Nanobody variants against a DUF721 domain-containing protein

The target is a DUF721 domain-containing protein: MTPPPKQQAHTRPLSEALGANAMLGNLLERLRESEARLRCVRQVLPPAMRAHVRGGVLDEEGWNLLVPNSAVAAKLRQCLPLIEQVLLEDGWRRVALRVKVQAPER

The starting nanobody, numbered sequentially along its chain, is: EVQLVESGGGVVQPGGSLRLSCAASGSTSNIRGMYWYRQAAGIERELIATIRTDGKTALVDSVKGRFTISRDNSENTMYLQMNSLRAEDTGLYYCAARSKISLTYPLYWGQGTLVTVSS

Every structure and every effect on binding described here comes from computation, not experiment.

With Arg32His in CDR1 and Leu59Asp in CDR2, predicted binding drops. In the starting nanobody, Arg32 rests against target Glu89 and Leu59 only grazes target Leu82. The variant cannot be placed reliably, and neither substitution can be singled out. The starting sequence remains the working design.

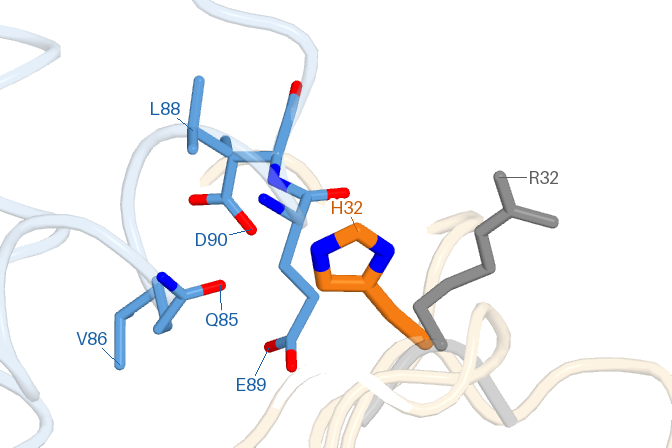
Arg32His overlaid on the earlier pose near target Glu89 and Asp90, with the old side chain gray, the new one orange and target residues blue. Only one of the repeated predictions is pictured each time, with dashes for its possible hydrogen bonds; the text follows the consensus of the predictions, so the two can differ.

Once Tyr35Val and Tyr105Arg are introduced, the modelled interaction weakens. In CDR1, Tyr35 lies against target Val86 and hydrogen-bonds to target Glu89, while in CDR3 the Tyr105 backbone bonds to target Gln43. Both rings go at once and no dependable pose remains, so their separate costs are unclear.

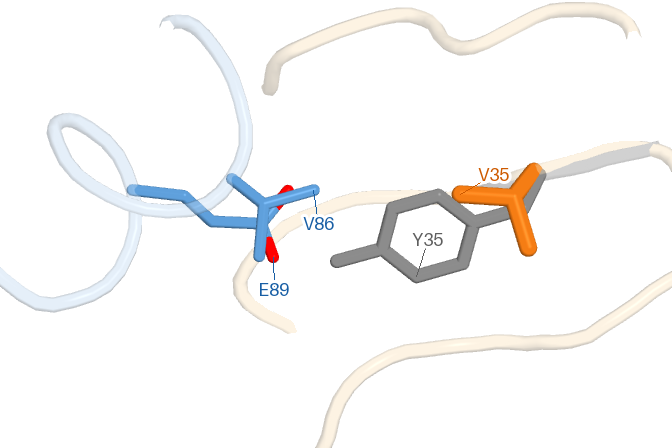
Tyr35Val overlaid on the earlier pose, beside target Val86 and Glu89.

The model suggests that Ala58Phe with Leu107Thr hinders recognition of the target. Ala58 in CDR2 sits against target Pro81 and Leu82, and Leu107 in CDR3 against target Gln43. One side chain grows and the other shrinks, and without a trustworthy pose either could be responsible.

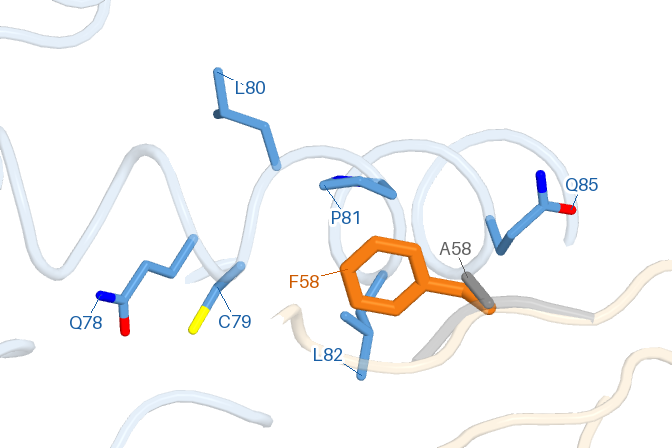
Ala58Phe overlaid on the earlier pose, beside target Pro81 and Leu82.

Next is Tyr35Asn alone, which is predicted to hurt binding. Its placement is uncertain, but asparagine, though able to form hydrogen bonds, probably lacks the reach and surface with which tyrosine covers target Val86 and Glu89.

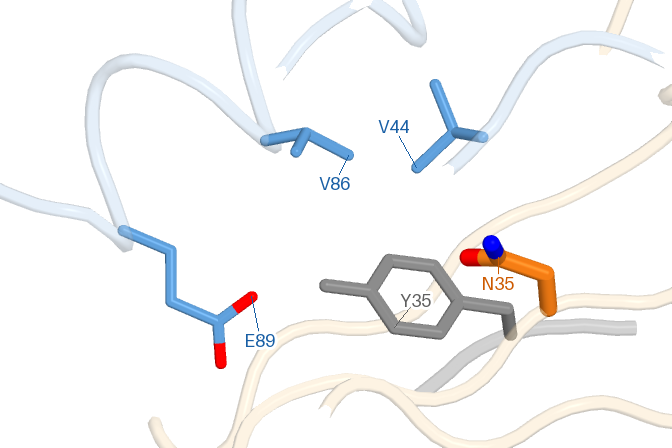
Tyr35Asn with target Val44, Val86 and Glu89.

Leu59Ile leaves the nanobody a weaker predicted binder. Moving the side chain's branch point is a modest change, yet no reliable pose emerges. Leucine's faint contact with target Leu82 does not explain this.

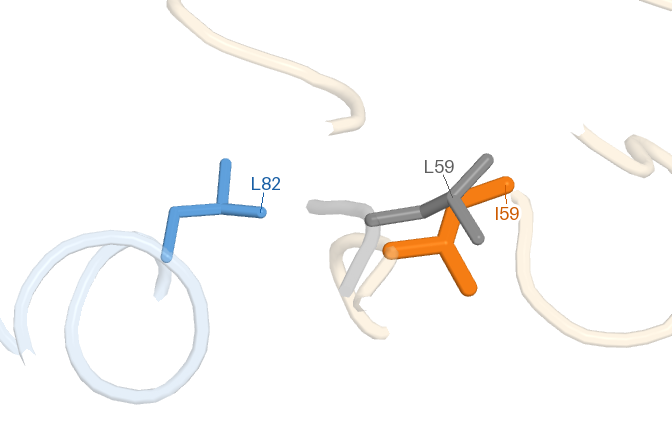
Leu59Ile with target Leu82.

The variant carrying only Ala58Phe is expected to bind worse. It has no settled pose even with binder Leu107 intact. A rigid ring may be hard to accommodate where alanine's methyl group meets target Pro81 and Leu82.

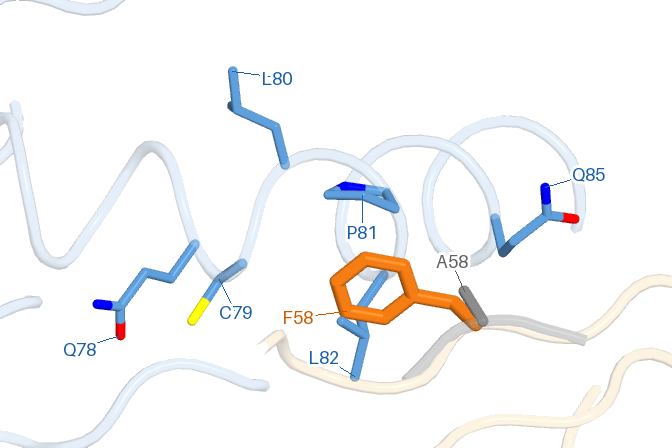
Ala58Phe superimposed on the earlier pose, near target Gln78, Pro81, Leu82 and Gln85.

Given Ala58Met and Tyr105Lys, computed binding falls. Methionine adds bulk beside target Pro81 and Leu82, and lysine replaces a ring with a flexible, charged chain near target Gln43. No dependable structure is available to separate the effects.

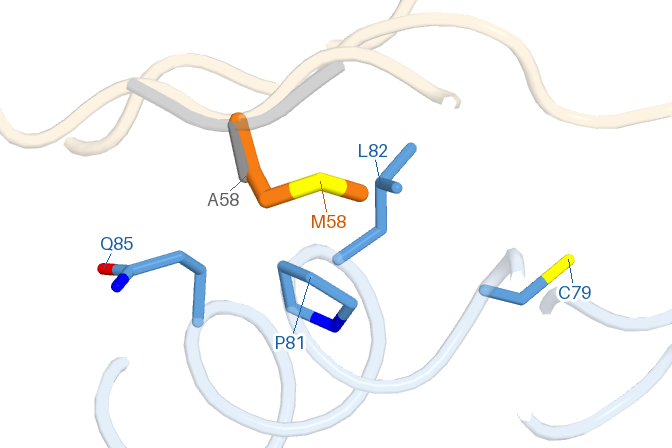
Ala58Met overlaid on the earlier pose, near target Pro81, Leu82 and Gln85.

When Gly33Arg and Tyr105Asn are introduced, the predicted interaction weakens. The backbone of Gly33 in CDR1 hydrogen-bonds to target Glu89, and a long side chain could crowd that close approach. The pose is uncertain, however, and losing the tyrosine may also matter.

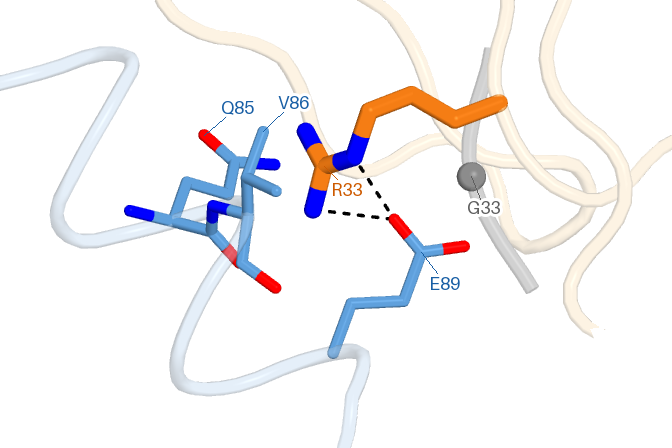
Gly33Arg with target Gln85, Val86 and Glu89.

The model suggests that Thr53Ser enhances recognition of the target. Threonine at this CDR2 position has no consistent contact, whereas serine hydrogen-bonds to target Glu89 through both backbone and side chain. Removing the methyl group may help the loop settle against the carboxylate. Binder Tyr35 loses its own bond to that glutamate, hinting that its ring matters more than its hydroxyl, and binder Leu107 loses its packing against target Gln43. This variant becomes the working design.

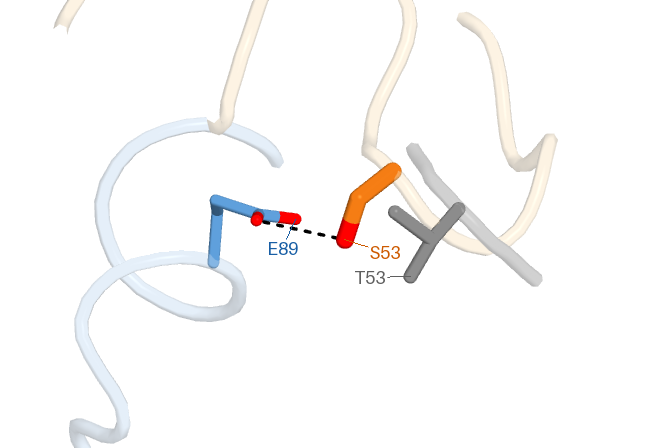
Thr53Ser with target Glu89.

Consider Asn30Gly in CDR1 with Pro106Ile in CDR3. Together they help predicted binding greatly. Binder position 30 has no lasting target contact before or after, and Ile106 only brushes target Gln43, so the gain looks indirect. Elsewhere, framework Glu44 gains a salt bridge to target Lys75, binder Tyr105 settles against target Asp90, and binder Leu107 returns to target Gln43, although framework Leu47 leaves target Val44. Adding glycine and removing proline both free the backbone, which may let the loops seat better, but neither can be credited alone. Both are carried forward.

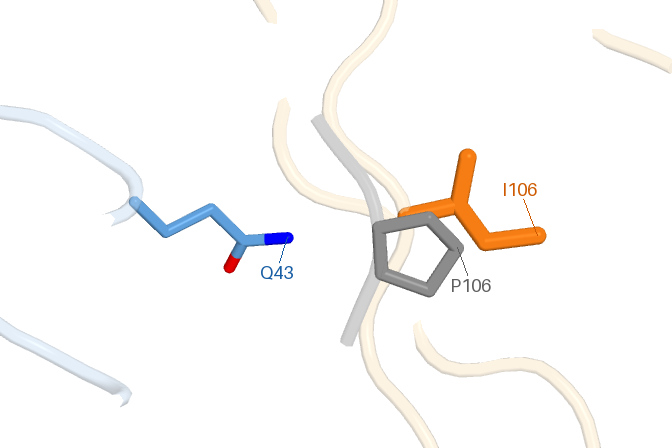
Pro106Ile with target Gln43.

Arg98Gln makes the nanobody a stronger predicted binder. The CDR3 arginine hydrogen-bonds to target Gln43, lies across target Val44 and Val86, and forms a salt bridge with target Asp90. Glutamine instead bonds to the backbone of target Cys40. Binder Lys100 now pairs with target Asp90, binder Tyr105 reaches target Arg39, and binder Leu47 regains target Val44, while binder Gly33 loses its bond to target Glu89. A shorter, neutral side chain may suit the valine surface better, with the lysine supplying the charge. Gln98 joins the working design.

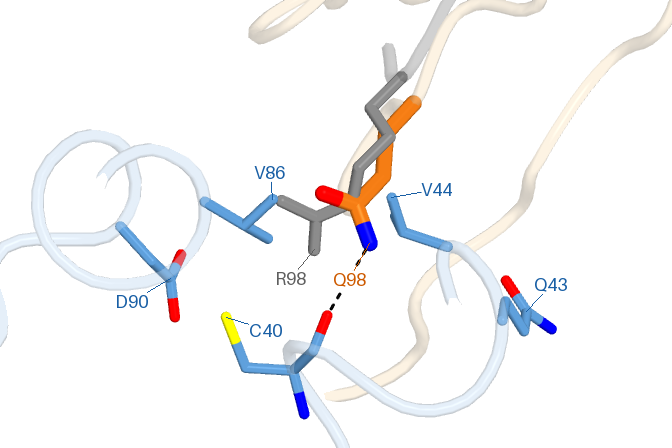
Arg98Gln with target Cys40, Gln43, Val44, Val86 and Asp90.

The Gly33Asp variant is predicted to bind far worse. Glycine now only skims target Glu89, but aspartate would bring bulk and a like charge toward it. Crowding, repulsion or a changed loop shape could each explain why no reliable pose results.

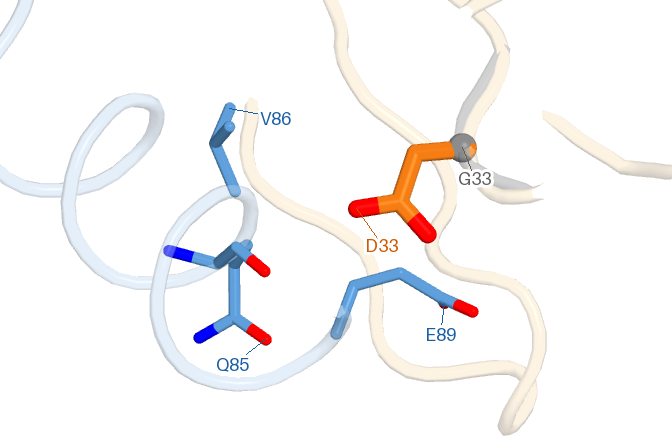
Gly33Asp overlaid on the earlier pose, near target Gln85, Val86 and Glu89.

With Ile106Asp, modelled binding drops. Both side chains merely graze target Gln43, and the contact changes lie elsewhere. Binder Gln98 loses its bond to target Cys40, binder Lys100 its salt bridge to target Asp90, and binder Tyr105 its backbone bond to target Gln43. New contacts, including a bond from binder Arg32 to the backbone of target Glu89, apparently fail to compensate. The added negative charge may shift CDR3.

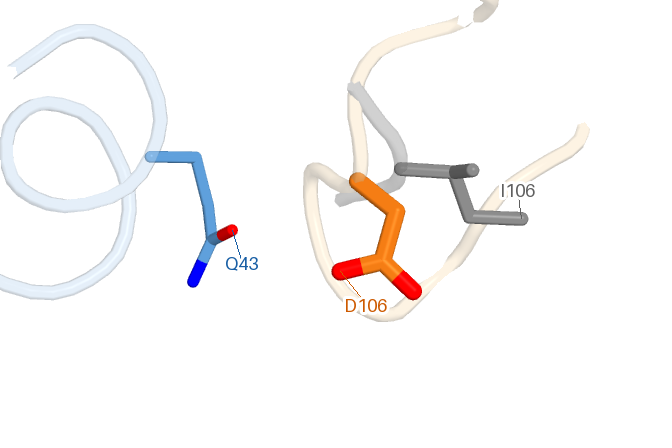
Ile106Asp with target Gln43.

Once Tyr105Asp is introduced, the computed interaction weakens sharply. In the working design, this tyrosine covers target Arg39, Cys40 and Asp90 and hydrogen-bonds to the last, besides its backbone bond to target Gln43. The variant has no dependable pose, plausibly because it removes that broad surface and sets one carboxylate near another.

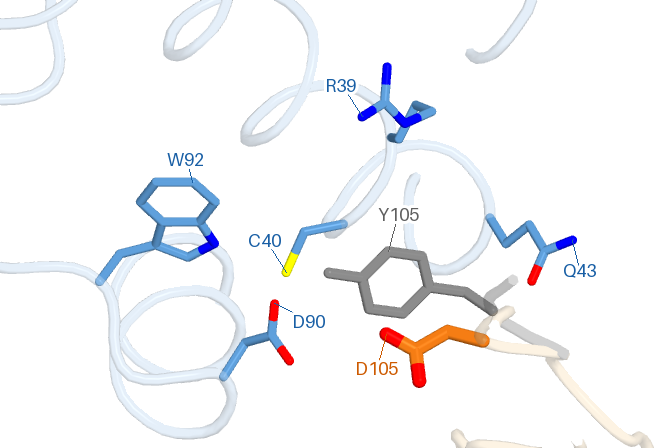
Tyr105Asp overlaid on the earlier pose, near target Arg39, Cys40, Gln43 and Asp90.

The model suggests that Ser53Thr with Tyr105Arg severely hinders recognition. Arginine keeps the backbone bond to target Gln43 and forms a salt bridge with target Asp90, but no longer covers target Arg39 and Cys40. Binder Gln98 and Leu107 also lose their hydrogen bonds, while binder Arg52 gains a salt bridge to target Glu89. Threonine here retains serine's bonds to that glutamate, so the contacts point toward CDR3 without isolating the cause. Extra charge pairs evidently do not guarantee a better prediction.

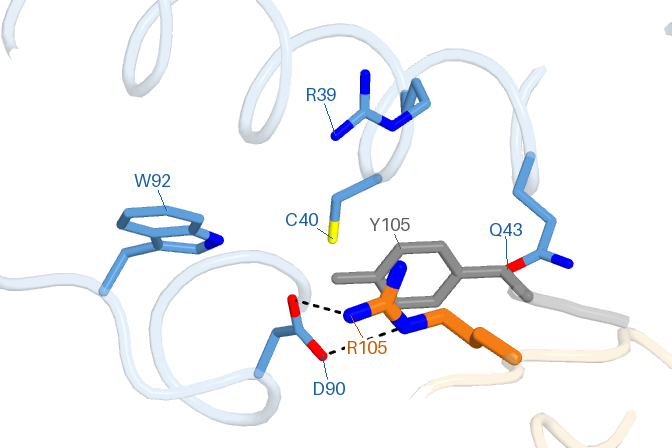
Tyr105Arg with target Arg39, Cys40, Gln43 and Asp90.

Arg32Tyr with Ala58Tyr leaves a much weaker predicted binder. The first substitution removes the charge that now pairs with target Asp90, and the second again puts a ring beside target Pro81 and Leu82. Both are plausible costs, though the variant cannot be positioned well enough to tell.

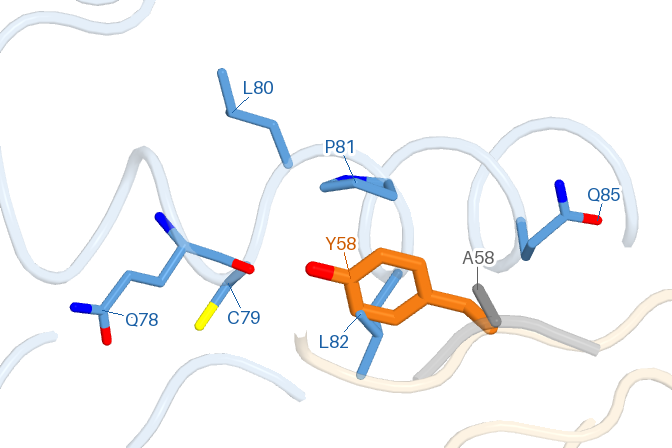
Ala58Tyr overlaid on the earlier pose, near target Pro81, Leu82 and Gln85.

The Ala58Gln variant is expected to bind about as well as the working design. Glutamine keeps the contacts with target Pro81 and Leu82 and extends to target Gln85, so size alone is not the obstacle here. Binder Arg32 gains a bond to the backbone of target Glu89, while binder Glu44 loses its salt bridge to target Lys75. The working design keeps alanine.

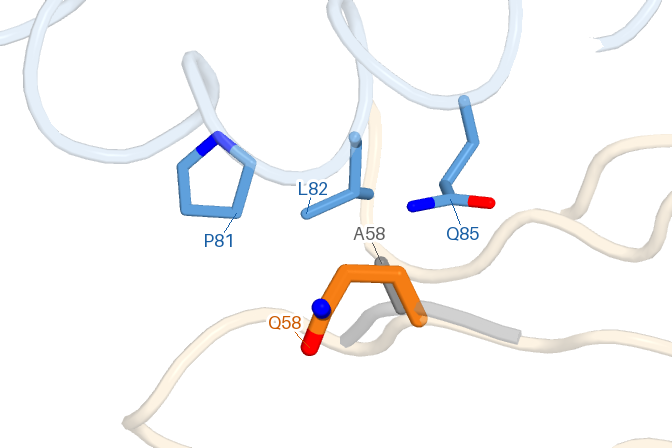
Ala58Gln with target Pro81, Leu82 and Gln85.

Given Ser53His and Ala58His, predicted binding falls steeply. Binder His53 keeps the backbone bond to target Glu89 but lacks serine's side-chain bond. Binder His58 leaves target Pro81 and Leu82 and scarcely reaches target Gln85. Both CDR2 sites lose contacts, so both may contribute.

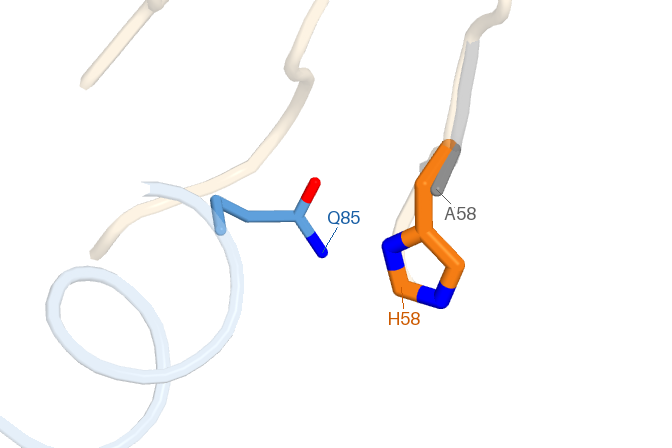
Ala58His near target Gln85, with the old binder overlaid on the new pose.

The best design overall carries Asn30Gly, Thr53Ser, Arg98Gln and Pro106Ile. It has a confidently modelled interface and is predicted to bind far better than the start. Its sequence is: EVQLVESGGGVVQPGGSLRLSCAASGSTSGIRGMYWYRQAAGIERELIATIRSDGKTALVDSVKGRFTISRDNSENTMYLQMNSLRAEDTGLYYCAAQSKISLTYILYWGQGTLVTVSS

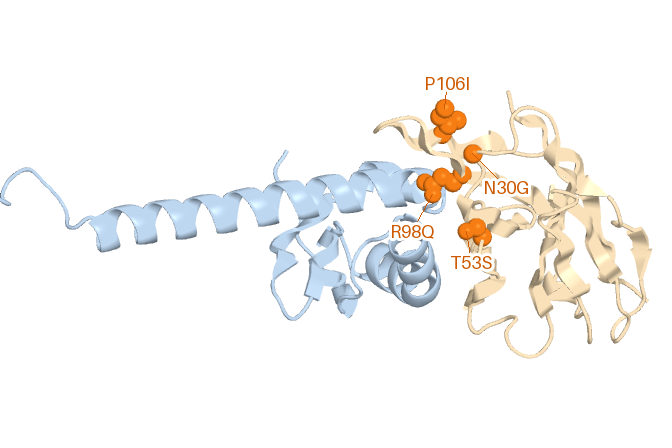
The final complex, with the target pale blue, the binder pale orange and side chains that differ from the start as orange spheres.

The predictions favor a binder that meets the target's acidic Glu89 and Asp90 with hydrogen-bond donors and well-placed positive charge: Ser53 for the glutamate, Arg32 and Lys100 for the aspartate. They favor aromatic surface at binder Tyr35, over target Val44 and Val86, and at binder Tyr105, over target Arg39, Cys40 and Asp90. In CDR3, neutral Gln98 is preferred to arginine, and the backbones of Tyr105 and Leu107 hold target Gln43. Binder Leu47, Thr50, Ala58 and Val60 surround target Leu82, with glutamine tolerated in place of the alanine. Binder Gly30 and Ile106 are favored as a pair.

On the binder, the predictions argue against rings at position 58, smaller replacements for Tyr35 or Tyr105, aspartate at 33, 105 or 106, and isoleucine for Leu59.